Student: The target is the replicative helicase loader DnaC from Pseudomonadota: MMMELQHQRLMALAGQLQLESLISAAPALSQQAVDQEWSYMDFLEHLLHEEKLARHQRKQAMYTRMAAFPAVKTFEEYDFTFATGAPQKQLQSLRSLSFIERNENIVLLGPSGVGKTHLAIAMGYEAVRAGIKVRFTTAADLLLQLSTAQRQGRYKTTFQRGVMAPPRLLIIDEIGYLPFGQWDQTFAGDAALTSAMLDRILHHSHVVQIKGESYRLRQKQKAGVIAEANPE

The starting minibinder is: SDRRDRRRKLRILVERIRVFLRVQPVFGDNDDLKMIMVFSDVSEEYIREFFREHRDVFRKVVKVMKEKGLLEEVAELMEEFLDEIEKE

A model of the two together, with the target as the first chain:
Amino acid sequence: MMMELQHQRLMALAGQLQLESLISAAPALSQQAVDQEWSYMDFLEHLLHEEKLARHQRKQAMYTRMAAFPAVKTFEEYDFTFATGAPQKQLQSLRSLSFIERNENIVLLGPSGVGKTHLAIAMGYEAVRAGIKVRFTTAADLLLQLSTAQRQGRYKTTFQRGVMAPPRLLIIDEIGYLPFGQWDQTFAGDAALTSAMLDRILHHSHVVQIKGESYRLRQKQKAGVIAEANPE
Amino acid sequence: SDRRDRRRKLRILVERIRVFLRVQPVFGDNDDLKMIMVFSDVSEEYIREFFREHRDVFRKVVKVMKEKGLLEEVAELMEEFLDEIEKE
Repeated sequence: MMMELQHQRLMALAGQLQLESLISAAPALSQQAVDQEWSYMDFLEHLLHEEKLARHQRKQAMYTRMAAFPAVKTFEEYDFTFATGAPQKQLQSLRSLSFIERNENIVLLGPSGVGKTHLAIAMGYEAVRAGIKVRFTTAADLLLQLSTAQRQGRYKTTFQRGVMAPPRLLIIDEIGYLPFGQWDQTFAGDAALTSAMLDRILHHSHVVQIKGESYRLRQKQKAGVIAEANPE
Repeated sequence: SDRRDRRRKLRILVERIRVFLRVQPVFGDNDDLKMIMVFSDVSEEYIREFFREHRDVFRKVVKVMKEKGLLEEVAELMEEFLDEIEKE
């Protein structure tokens, strides 16, 4: 009875202070503190660590959902035999996310099916694990969403009211299938605008060229679907 | 070789410009935003047609780049490529 009332008061306080994970861990950590003869300050440190860890995990889970990855992909899952044209050092440098500190954009080039999308998602997932807001989209989907929001007058409000603030890292897939827009009108009217846009586009990008045979074609050749002994 | 590398650089430029024209009005003021741009492979013929169709605009771009001393090596590559296309 007395322990039940104290527990109820602790749960209420934790709810008000948003420390639910701390209080949920407290019974088990209390027993461990007795068993291992922790000081009160040791116990407090372990409680705070549990809350910190739980908040980090919740943040990662939320950022993963908001990123809208078509599937979560990791660098560990990537078959580096497809990356015959890209140096391994360059790919491992991307894993470190150092381009963010250097204020650089990343450009992934290569044939269809060589794992470009996998690498982009893997970099995005590393960023999420590091606490960075990420958004994945195709170029076509992004342009459609922006056009729709502009016509409805909701673009800024939708971003400000959404669960997710604007991302720190935007992954745009399938660039290059977009139709040409009215591109010449953008550059023809203003030399200063043209210069500023070109400077931003050209100076802040790190280019990664991935060469090699399509993964899908290699899998078909390994399965014997494509007659490899007749390479004509 | 130098010719293959030059054409790769121009292809990258064209695709970067296409993407930035569509997203710049939305994200252009956010210096903290970084992008990973995954480019689908487009044929060299597509890139040639793009430059050919818009060569007057690209000539203006090259002129602005040279007058501002901005990216002079790229501007020279663009001009050489435009000259090659016009001989076709």

Tutor: All structures and outcomes here are computational predictions about the interface, not measurements.

Student: In the binder's strand, I36 packs among target F99, I106, L108, A120, M123, L169 and I171. Loop residue N30 grazes target P167 and R200, while F58 has no steady partner. Gain, loss or no change from N30->L, I36->W and F58->I?

Tutor: A predicted loss, with no reliable pose. Tryptophan may overfill that pocket, though any of the three mutations could contribute.

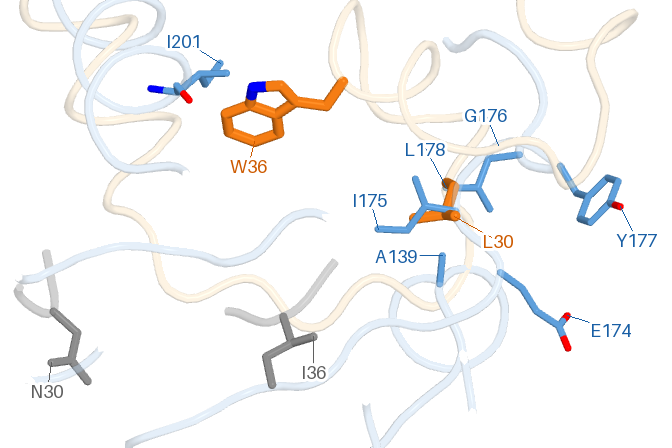
I36->W and N30->L overlaid on the earlier pose near target I175, Y177 and I201, with old side chains gray, new ones orange and target residues blue. These views use one predicted model apiece and draw its polar contacts as dashes; the discussion ignores those that don't recur across predictions.

Student: Binder F20 touches target I201, F50 touches F180 and W183, and L71 touches L202 and H203. What are F20->R, F50->Y and L71->A likely to do to binding?

Tutor: Likely diminish it. The placement becomes uncertain, perhaps because arginine brings charge to a hydrophobic contact.

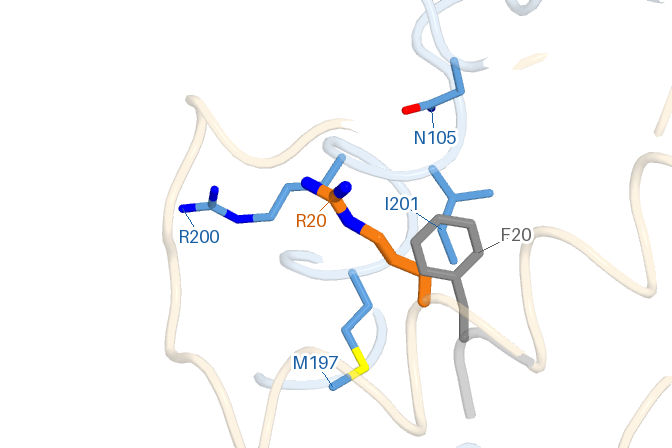
F20->R near target M197, R200 and I201.

Student: In the first helix, R16 hydrogen-bonds to target I201's backbone and I17 packs against that residue. Loop residue L33 lies on target P167, R168 and L169. Keep, cut or indifferent on R16->H, I17->D and L33->Q?

Tutor: Cut; predicted binding worsens, and no dependable complex emerges. Histidine may lack arginine's reach, and two greasy contacts turn polar.

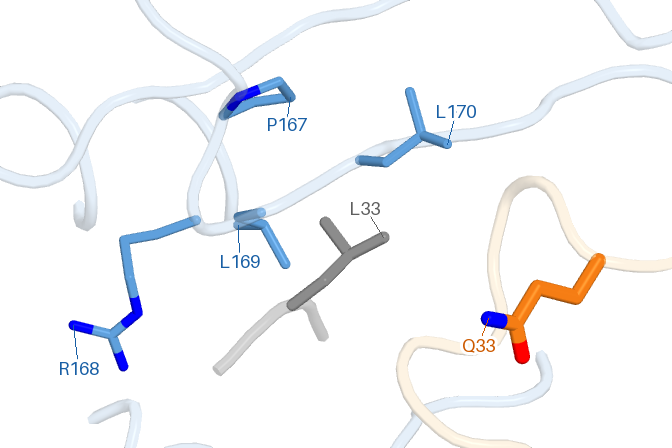
L33->Q overlaid on the earlier pose beside target P167, R168 and L169.

Student: Binder R18 touches target F180, F27 touches F159 and L170, and L70 touches S195. Are R18->T, F27->M and L70->F positive, negative or null for affinity?

Tutor: Null, most likely, so the starting design stays. T18 meets target W183 and F70 reaches D199 and H203, while M27 has no steady partner. These changes may offset each other.

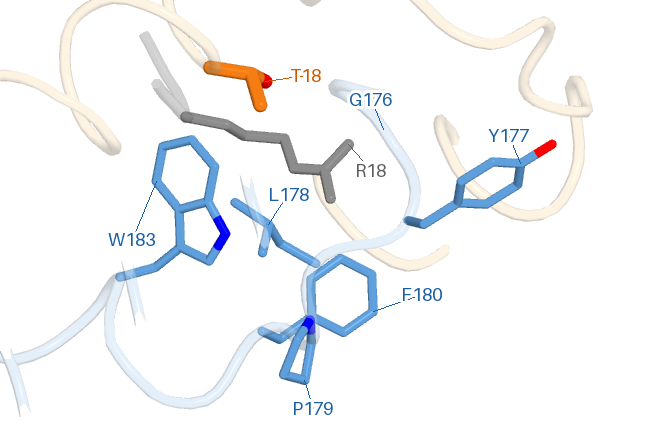
R18->T near target F180 and W183.

Student: Binder M35 pairs with target N105 and I106, I36 fills its pocket, and H54 rests on target W183 and D184. Does the variant with M35->I, I36->Y and H54->L bind worse than the running best?

Tutor: Yes, it's predicted to be worse, without a trustworthy pose. A second bulky aromatic at 36 again suggests crowding, but doesn't prove it.

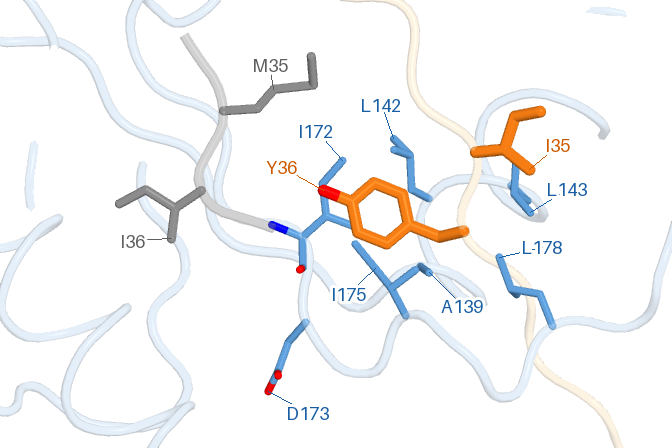
I36->Y and M35->I overlaid on the earlier pose near target L142, I172 and I175.

Student: Binder I12 packs against target L109 and V207, and L33 against P167 through L169. Gain, loss or no change from I12->Q and L33->E?

Tutor: A loss in the prediction, which settles on no clear pose. Both mutations put polar groups where hydrocarbon packed, a plausible cost.

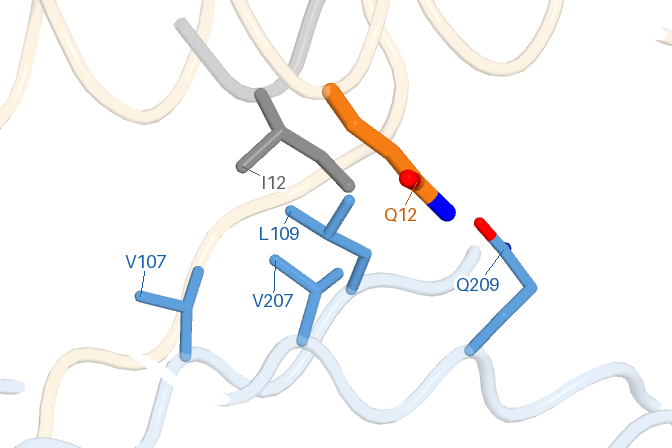
I12->Q near target V107, L109 and V207.

Student: Binder R22 leans on target L143, and L71 on L202 and H203. What should R22->A and L71->A do to binding?

Tutor: Likely enhance it, and this variant becomes the running best. The alanines only brush target L146 and L202, respectively, but binder P25 gains target Y155, V42 gains Y177 and V57 gains W183. Trimming may let the binder settle better. L71->A also appeared in a losing variant, so neither mutation earns sole credit.

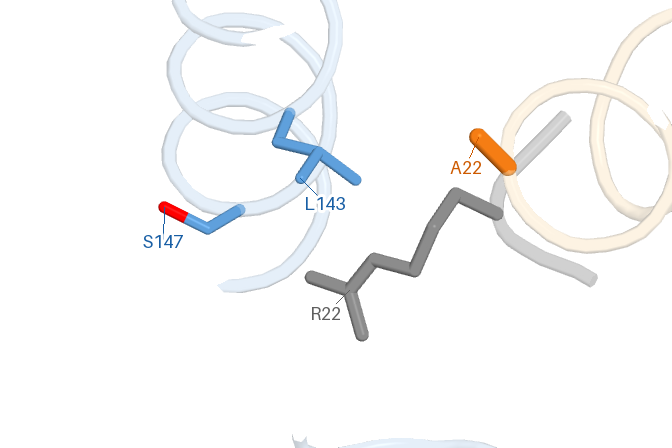
R22->A near target L143 and S147.

Student: From there, what's your call on L13->Q and V19->E? These first-helix residues touch target L202 and I175, respectively.

Tutor: Cut; predicted binding worsens greatly, and the pose is unresolved. Burying an amide and a charge against aliphatic side chains is probably expensive.

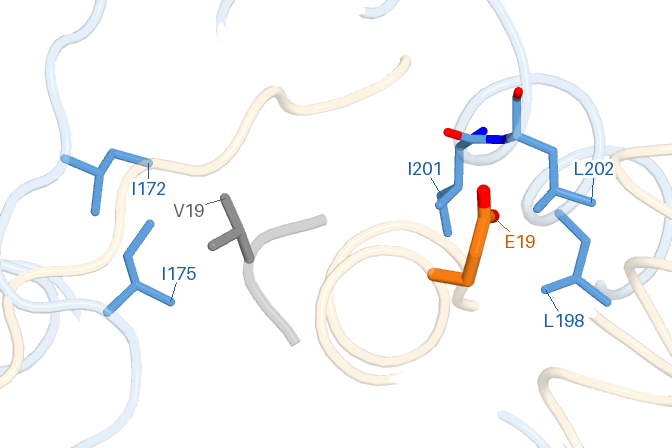
V19->E overlaid on the earlier pose near target I172, I175 and I201.

Student: Binder R18 now touches target G176 and W183 and hydrogen-bonds to L178's backbone. I36 occupies its pocket, and V64 touches target T194 and S195. How do R18->A, I36->Y and V64->A rate for affinity?

Tutor: Strongly negative, most likely, with no credible placement. Tyrosine may crowd the pocket while the alanines give up packing.

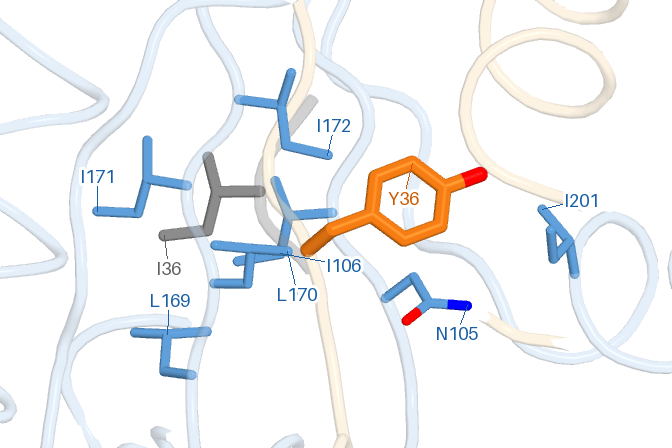
I36->Y near target I106, L169 and I171.

Student: Binder G28's backbone hydrogen-bonds to target R200. M37 pairs with target I106 and L108 and packs on N105 and I175. Is the G28->W and M37->S variant a weaker binder than the running best?

Tutor: Yes, weaker as modelled, and its position is uncertain. The loop may need glycine's flexibility, and serine probably can't replace methionine's packing.

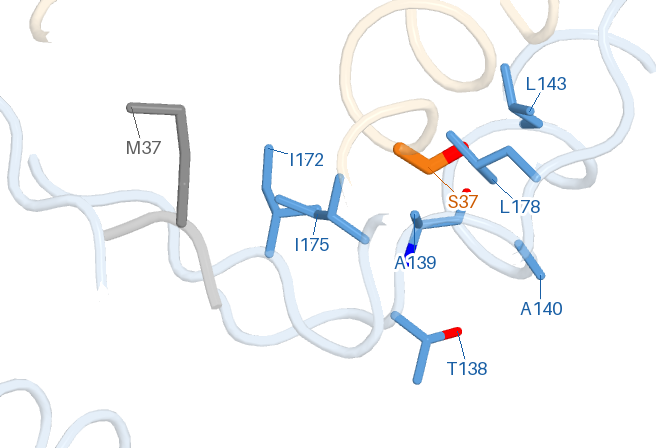
M37->S overlaid on the earlier pose near target L143, I172 and I175.

Student: Binder L13 touches target L202, D32 grazes R168, and V42 touches G176 and Y177. Gain, loss or no change from L13->K, D32->W and V42->E?

Tutor: A large predicted loss, with no convincing pose. As with glutamine earlier, a polar side chain at 13 may suit target L202 poorly, though the companion mutations could matter too.

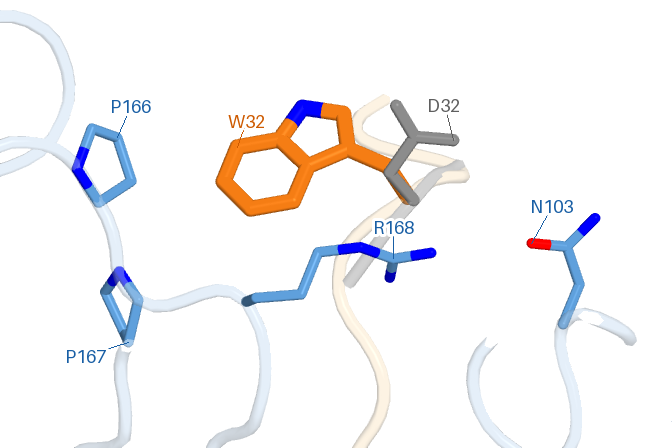
D32->W near target N103, P167 and R168.

Student: Binder R18 contacts target G176, L178 and W183, I36 sits in its pocket, and K68 touches target S195. What might R18->M, I36->V and K68->I do to binding?

Tutor: Likely diminish it. M18 packs on target L178 and F180 but lacks the hydrogen bond, and I68 still touches S195. V36 keeps its backbone pairing yet loses target F99 and L169, suggesting it underfills the pocket.

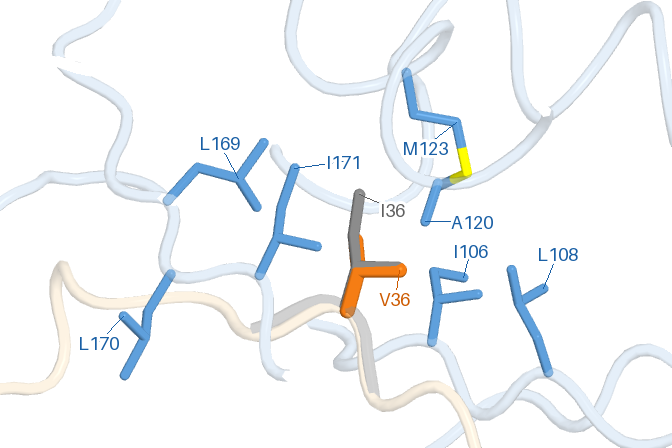
I36->V among target I106, L108, A120, M123 and I171.

Student: Binder V26 packs against target L146, Y155 and F159, and L70 against S195. Keep, cut or indifferent on V26->E and L70->E?

Tutor: Cut; computed binding worsens, leaving no reliable arrangement. Glutamate at 26 would face a largely hydrophobic patch, which may explain it.

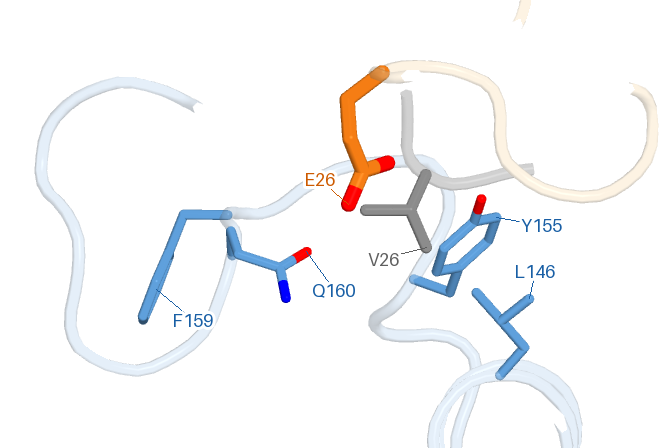
V26->E near target L146, Y155 and F159.

Student: Binder L13 touches target L202, P25 touches Y155, and V61 touches F187 and L198. Rate L13->F, P25->E and V61->L for affinity.

Tutor: Strongly positive, most likely, making this the running best. F13 keeps target L202, E25 meets L146, and L61 only skims F187, L193 and L198. Binder A22 and V23 gain target L142, while I17 and L21 lose W183. Phenylalanine preserves hydrophobic packing and removing proline may relax the helix, but their contributions aren't separable.

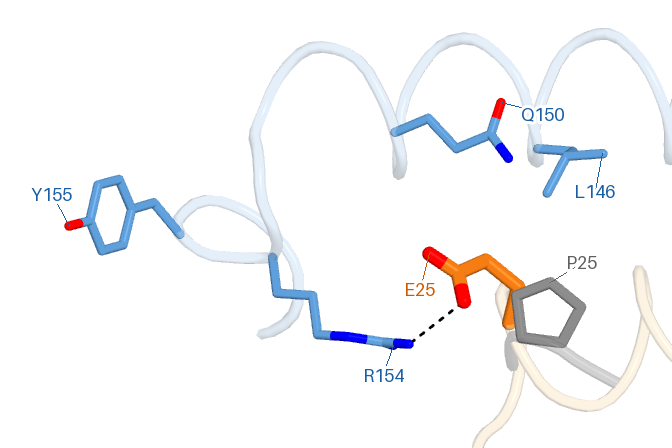
P25->E near target L146, Q150, R154 and Y155.

Student: Binder M37 pairs with target I106 and L108 and packs against I175, while L70 touches S195 and L198. With M37->V and L70->H, is binding worse than the running best?

Tutor: Yes, predicted to be far worse. V37 keeps the pairing but loses target I175. H70 hydrogen-bonds to target S195 and trades L198 for D199. Binder R16 also loses its hydrogen bonds to target I201 and S205. As with serine, a short side chain at 37 may leave a gap.

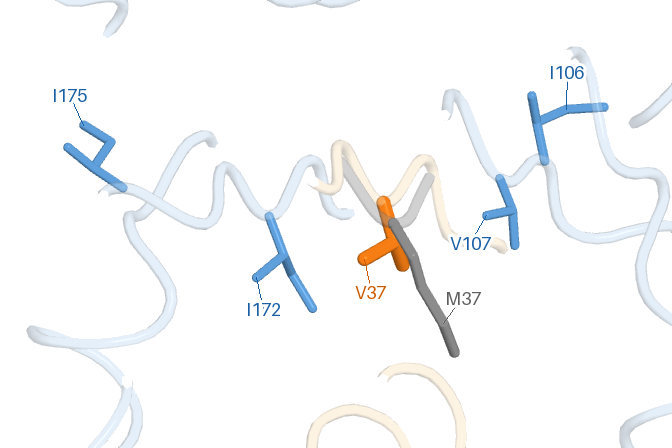
M37->V near target I106, V107, I172 and I175.

Student: Which design is best overall?

Tutor: The one carrying L13->F, R22->A, P25->E, V61->L and L71->A, predicted to bind far better than the start, with a confidently modelled interface: SDRRDRRRKLRIFVERIRVFLAVQEVFGDNDDLKMIMVFSDVSEEYIREFFREHRDVFRKLVKVMKEKGLAEEVAELMEEFLDEIEKE

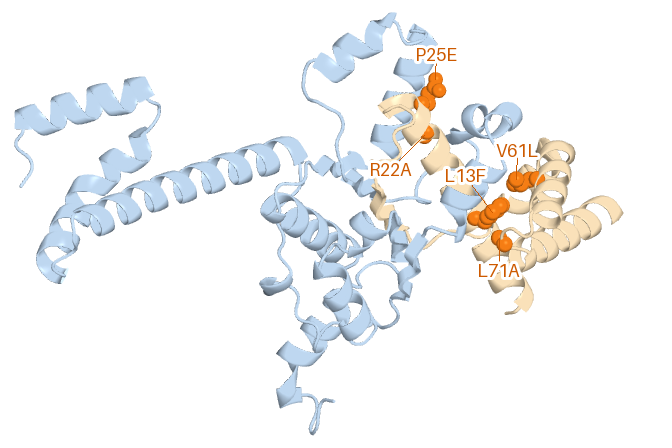
The final complex, with the target pale blue, the binder pale orange and side chains changed from the start as orange spheres.

Student: What does this target want from a binder?

Tutor: The predictions favor a strand at binder positions 34 to 39, paired by its backbone with target strands around I106 and I172. It prefers isoleucine at 36 for the hydrophobic pocket and methionine at 37 to reach target I175.

Alongside, they favor hydrophobic side chains at binder 12, 13, 17, 19, 20, 26 and 33, covering target residues such as L109, L146, P167, I175, I201 and L202. Binder R16 supplies hydrogen bonds, D29 and D31 form salt bridges with target R200, and small residues fit at 22 and 71.

They argue against bulky aromatics at 36, shortening 36 or 37, and polar groups on the hydrophobic face. Since the mutations came in groups, each preference remains an inference.